The target is a thioredoxin from Mycoplasmatota: MFEKMLWKDAEKFLASNKNKLIFLEFTTEWCGDCKMMKPVVDSVASEYKDNNNISFINVDAEEAKLFRNPDTKWKVLKVPTILLIKNEEILEKGYEYIPAPVLKSWIEKSLH

The starting design is a 71-residue minibinder: GYNISEEQFEKLREMAREYYLEKYGLELDEFDLKYAVYYTAHKFGGSENYTEEEAKKPFDAYYEKFLKYLQ

Predicted complex (target, then binder):
């Protein structure tokens, strides 16, 4: 289940939860591809709803001033952007269309 | 919102392609054109009842927010 956060709160969450796996999705309100991907990412999140070692976070990339901004490590150059993060390090990254089996493989590899 | 008809999407995309080239000298790739169209269609709340002149404001706003770093 995704928790929607303002970017400043997501940054604090990342800093306070370094040992936790974080599935971070950047979207915008106007992003058509984000709407098409939403059932996929929600289905993945639902499979892990009872797992306390992973959190699912959504941030609006326009609010964050990250969409198309090359001067950040996040490089949210397309939407949606999906990141797996642990200890504030990017473990996996993908843009726009990532199949559910790929997302679950990323999570399973990183939960260990 | 951004779930406009395929016909309207393609119309806005070609309008955007010409507008950004003529006004800003930018030849956008298909991803940036798509995003500009999504942004613009969202500003009309899913309505297809808008003019080319009305589309220019969202096109300019999208440039100011997301594209000017390309120059």
């Amino acid at each position: 289940m995704f928790e929607k956060m303002l970017w400043k709160d997501a940054e604090k969450f990342l800093a306070s939860n370094k040992n936790k796996l974080i599935f971070l999705e950047f979207t915008t309100e106007w992003c058509g591809d984000c709407k098409m991907m939403k059932p996929v990412v929600d289905s993945v999140a639902s499979e892990y709803k009872d797992n306390n070692n992973i959190s699912f976070i959504n941030v609006d990339a326009e609010e964050a001033k990250l969409f198309r901004n090359p001067d950040t490590k996040w490089k949210v150059l397309k939407v949606p952007t999906i990141l797996l993060i642990k200890n504030e390090e990017i473990l996996e990254k993908g843009y726009e269309y990532i199949p559910a089996p790929v997302l679950k493989s990323w999570i399973e590899k990183s939960l260990h | 919102g951004y779930n406009i008809s395929e016909e309207q999407f393609e119309k806005l995309r070609e309008m955007a392609r010409e507008y950004y080239l003529e006004k800003y000298g930018l030849e956008l790739d298909e991803f940036d054109l798509k995003y500009a169209v999504y942004y613009t269609a969202h500003k009309f709340g899913g309505s297809e009842n808008y003019t080319e002149e009305e589309a220019k404001k969202p096109f300019d706003a999208y440039y100011e927010k997301f594209l000017k770093y390309l120059q």

The site combines the target's aromatic W30 and F67, the backbone around G32 and V79, and charged residues including D33, E62, R68 and E96. The binder covers it mainly with helices 2 and 3. All structures and binding effects here are computed, not measured in a lab.

## F31K+F66I

Does F31K+F66I help engage the target? No, predicted binding is far worse than at the start. The binder gives up F31's ring against target K78 and E96, and F66's against target W30, E62, F67 and R68. No reliable pose emerges, and either loss could be responsible.

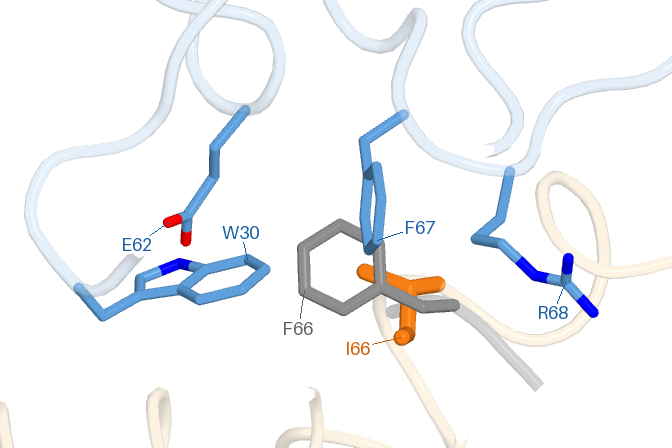
F66I overlaid on the earlier pose, with the old side chain gray, the new one orange, and target W30, E62, F67 and R68 blue. In every panel, a dashed line is a polar contact in that particular model; some don't hold up in repeat predictions, and the text doesn't count them.

## Y62M+F66W

Would Y62M+F66W be a step backward? Yes, modelled binding worsens sharply, leaving the placement uncertain. Both original helix 3 rings touch target F67. Flexible methionine may cover it poorly, or tryptophan may be too bulky.

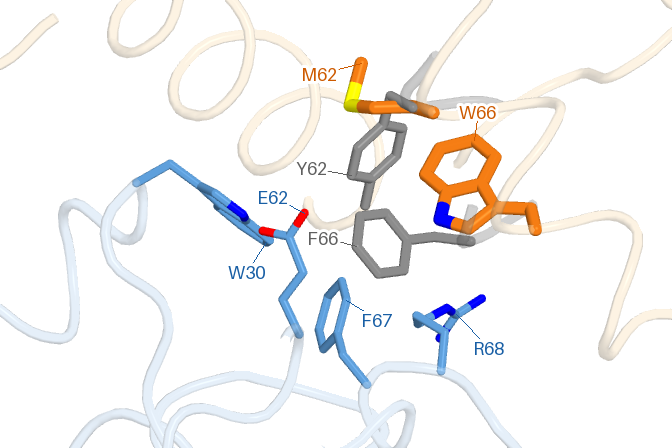
F66W and Y62M overlaid on the earlier pose, beside target W30, E62, F67 and R68.

## Y2L+Y38I+L70G

Is binding lost with Y2L+Y38I+L70G? Yes, it is predicted to decline, with no dependable pose. Binder Y2 originally rests on target G32 and K35, while Y38 lies along W30 to D33, hydrogen-bonding to D33 as isoleucine cannot. Binder L70 has no lasting contact, but glycine may loosen its helix.

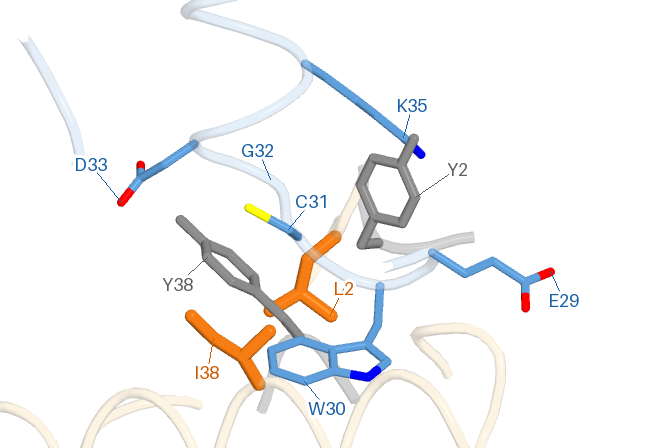
Y38I and Y2L beside target E29 to D33 and K35.

## E22K+Y38E

Can E22K+Y38E be considered beneficial? Yes, predicted binding improves, making this mutant the current lead. Binder E38 still touches target W30 and trades tyrosine's hydrogen bond with D33 for one with G32's backbone, a natural partner for a carboxylate. Binder G1 gains a backbone bond to target E29. Position 22, on helix 1, stays off the interface, though its swap may contribute.

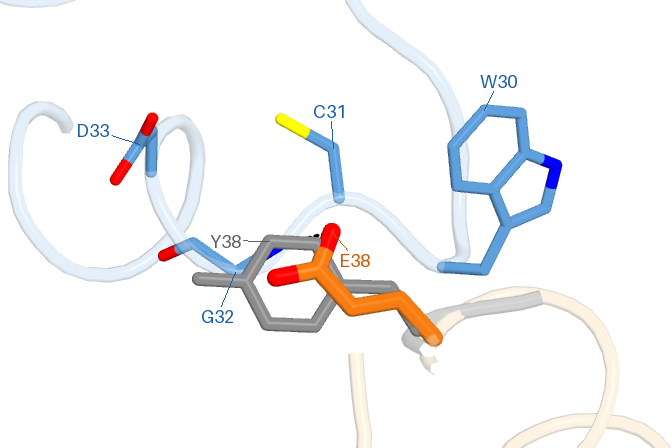
Y38E beside target W30, C31, G32 and D33.

## F31Y+H42W+F66H

Would F31Y+H42W+F66H set the binder back? No, it is a predicted step forward and becomes the current lead. Binder Y31 keeps the ring's packing and adds a hydrogen bond to target E96. W42 offers target E29 and W30 a broader ring. H66 leaves target W30 and R68 but stays against F67 and hydrogen-bonds to E62. Together, these apparently outweigh losing binder G1's bond to E29 and E38's packing.

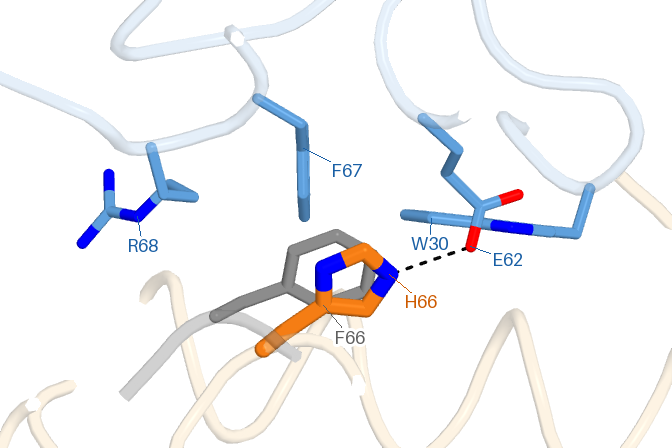
F66H among target W30, E62, F67 and R68.

## E38Y+H66E

Does binding suffer with E38Y+H66E? Yes, the predicted decline is steep, and no convincing pose remains. The swaps remove side chains bonded to target G32 and E62. Since the starting design accommodates Y38, repulsion between binder E66 and target E62 seems the likelier cause.

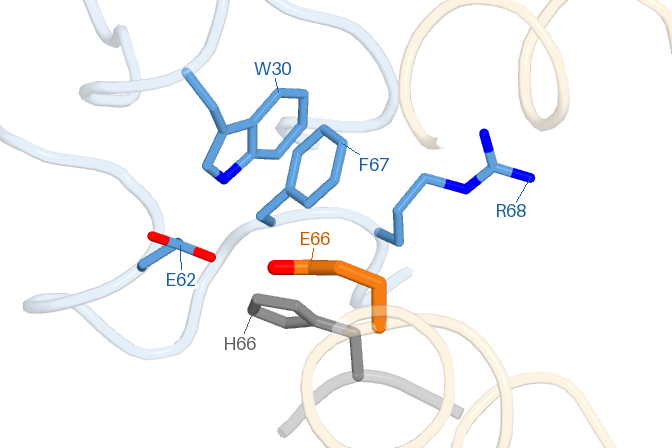
H66E near target W30, E62, F67 and R68.

## K11R+Y31K+H66K

Is K11R+Y31K+H66K good for engagement? No, it is predicted to be very detrimental. Binder K31 and K66 form salt bridges with target E96 and E62, respectively, but the ring against target K78 disappears and binder K34 loses its own bridge to E96. Position 11 stays out of contact. Matching charges may be a poor substitute for these rings.

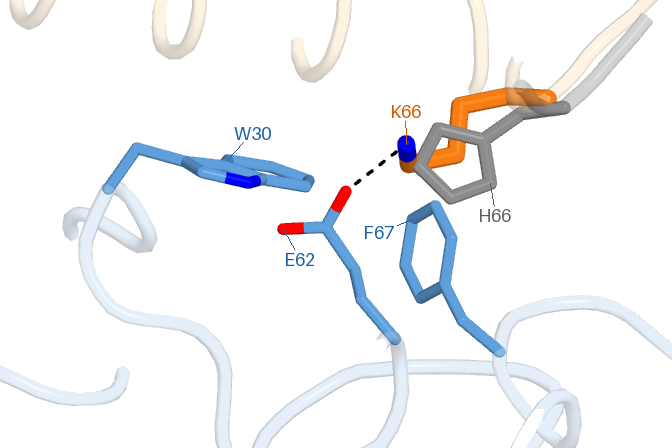
H66K beside target W30, E62 and F67.

## E38D+Y69G

Would E38D+Y69G be a step back? Yes, computed binding worsens. Binder D38 keeps the bond to target G32 and touches W30, so the trouble may lie in helix 3. There, Y69's hydrogen bond to target R68's backbone vanishes and binder Y62 leaves target F67, perhaps because glycine destabilizes the helix.

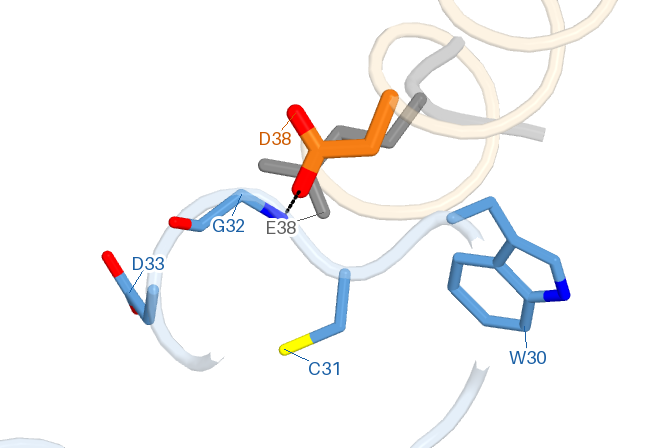
E38D beside target W30 to D33.

## Y35K+E38D+H66F

Is binding lost with Y35K+E38D+H66F? Yes, predicted binding falls heavily, and the pose changes. In the current lead, Y35 nestles among target W30, F67, R68, K78 and V79, hydrogen-bonding to V79's backbone. Lysine merely grazes target Y97, while binder positions 38 and 66 disengage. Losing that central ring plausibly unseats the binder.

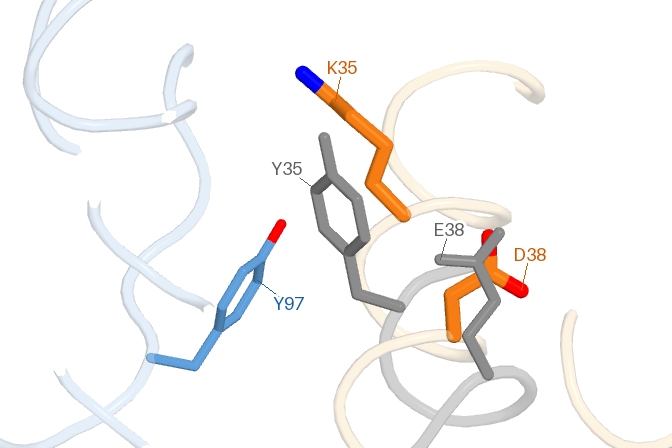
Y35K and E38D with target Y97, the old binder overlaid on the new pose.

## D32N+E38A

Can D32N+E38A count as beneficial? No, expected binding is much weaker, with no clear placement. Asparagine lacks the charge behind binder D32's salt bridge to target R68, and alanine cannot reproduce E38's bond to target G32. Their separate costs are unknown.

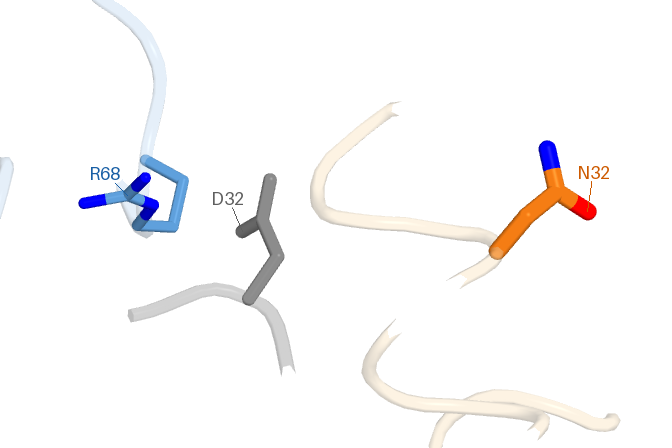
D32N overlaid on the earlier pose, beside target R68.

## G1Y+K65I

Would G1Y+K65I move the design backward? Yes, modelled binding worsens. Binder G1's backbone bonds to target W30 and C31 give way to a tyrosine that only brushes K35. Isoleucine, meanwhile, cannot keep binder K65's salt bridge to target E62. Neither replacement seems to repay the lost polar contacts.

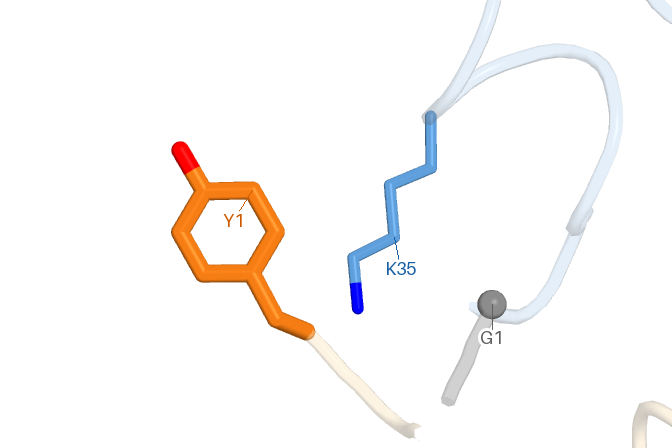
G1Y near target K35, the old binder overlaid on the new pose.

## Y31E+W42H

Does Y31E+W42H cost binding? Yes, predicted binding drops greatly and the pose becomes unreliable. Glutamate replaces a ring bonded to target E96 with a charge likely to repel it. Histidine offers target W30 less surface, though the starting design tolerates it.

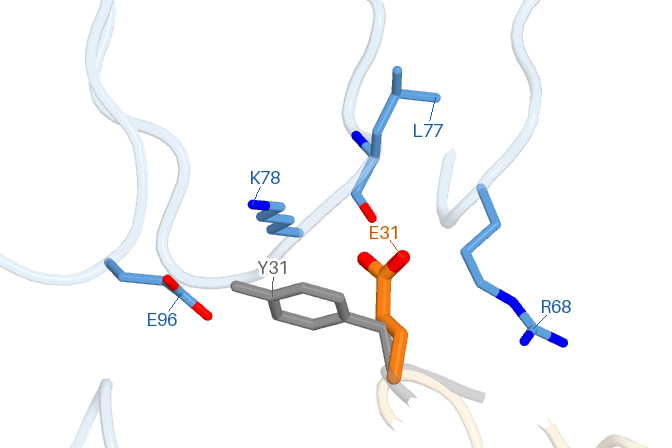
Y31E near target R68, L77, K78 and E96.

## Y39S+K65R+Y69D

Does Y39S+K65R+Y69D benefit engagement? No, it is predicted to be about neutral, so the current lead stays. Binder S39 still touches target W30, and R65 preserves the bridge to target E62. Binder positions 69 and 38 lose their bonds to the target backbone, suggesting that neither bond is indispensable.

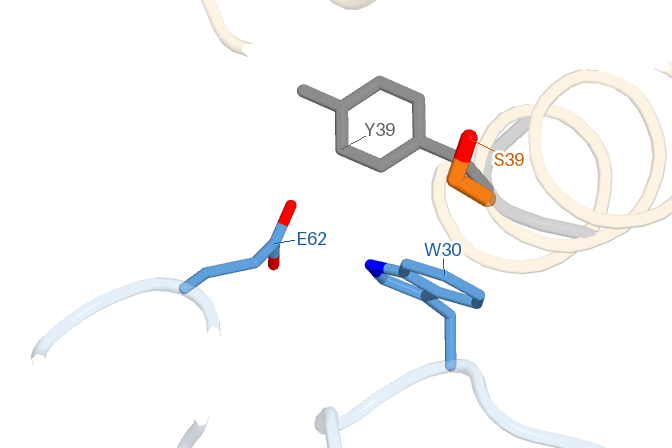
Y39S beside target W30 and E62.

## Y35F+Y39F+K65L

Would Y35F+Y39F+K65L be a setback? Yes, computed binding is far worse. Both rings keep their packing partners, but binder F35 lacks the hydroxyl that bonds to target V79, and L65 cannot form a salt bridge with target E62. Packing alone appears insufficient.

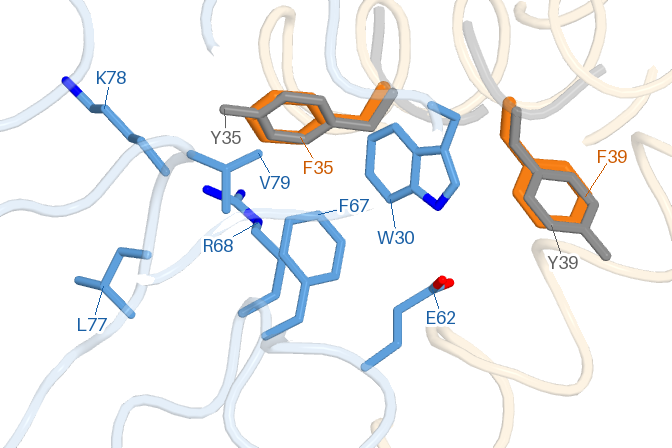
Y35F and Y39F among target residues including W30, F67 and V79.

## E38L+W42R

Is binding lost with E38L+W42R? Yes, it is predicted to fall sharply, without a trustworthy pose. Leucine's side chain cannot hydrogen-bond to target G32. Arginine could pair with target E29, but may cover W30 less well than binder W42 does.

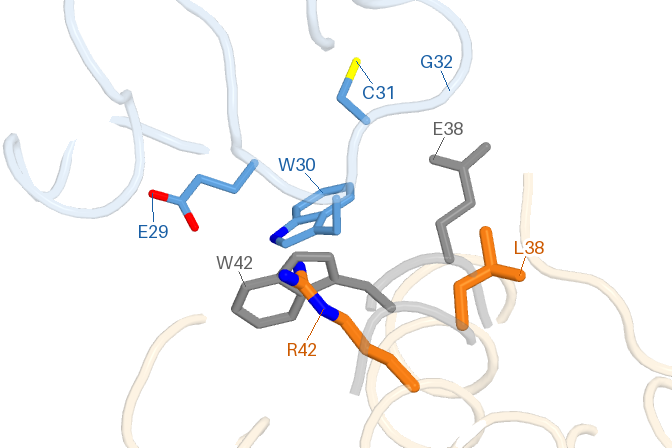
W42R and E38L beside target E29 to G32.

## N3H+K56E

Can N3H+K56E be regarded as beneficial? Yes, predicted binding improves, and this mutant becomes the current lead. Neither position contacts the target steadily, before or after, so direct contacts don't explain the gain. The effect may be indirect: binder Y2, in the N-terminal loop, now rests against target W30, hydrogen-bonds to its backbone, and bonds to target K35 through its own backbone.

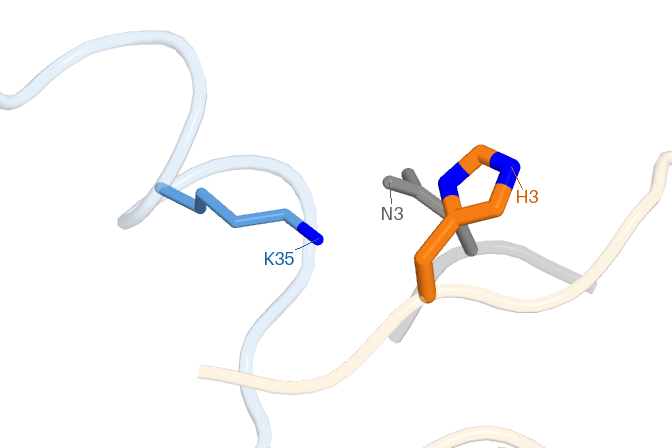
N3H with target K35.

## D32Y+Y39I+W42K

Would D32Y+Y39I+W42K be a step backward? Yes, modelled binding worsens greatly, and no pose is well supported. The binder gives up D32's salt bridge to target R68 along with the Y39 and W42 rings on target W30, probably weakening separate parts of the interface at once.

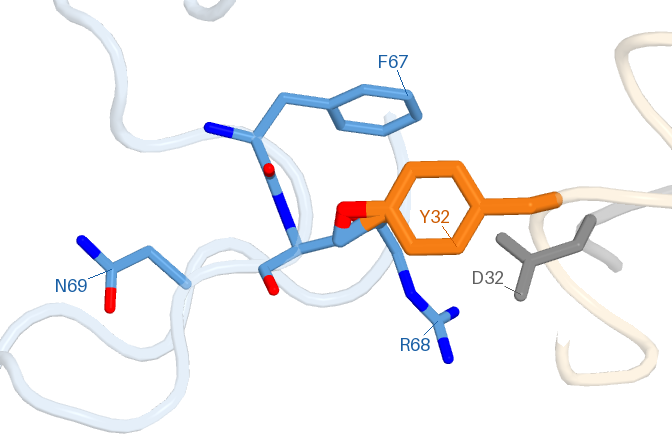
D32Y near target F67, R68 and N69.

## What this target wants

The best design carries E22K+Y38E, F31Y+H42W+F66H and N3H+K56E. It has a confidently modelled interface and is predicted to bind far better than the start.

Its sequence: GYHISEEQFEKLREMAREYYLKKYGLELDEYDLKYAVEYTAWKFGGSENYTEEEAEKPFDAYYEKHLKYLQ

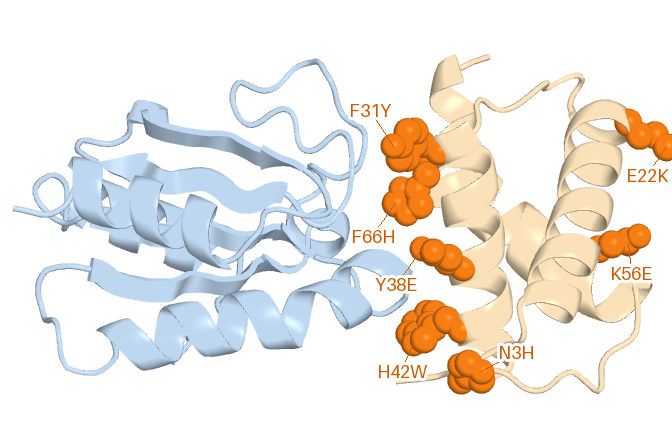
The final complex, with the target pale blue, the binder pale orange and changed side chains as orange spheres.

Because every mutant combines swaps, preferences at single positions remain inferences. On binder helix 2, the predictions favor aromatic side chains: Y35 at the center, bonding to target V79's backbone, Y31 against target K78 and E96, and W42 over target W30. Around them, they favor binder D32 opposite target R68, K34 between target D33 and E96, and E38 beside target G32. Binder position 39 appears able to take a small side chain.

On helix 3, the predictions favor Y62 against target W30 and F67, a positive charge at 65 for target E62, and histidine at 66, which both packs and hydrogen-bonds. They also favor an N-terminal loop that bonds to the target backbone near W30.

The swaps to avoid, by these predictions, put charges in place of the binder's rings at 31, 35, 42 or 66, or put purely hydrophobic side chains at 35, 38 or 65. Removing the acid at 32 and introducing glycine into helix 3 also look risky.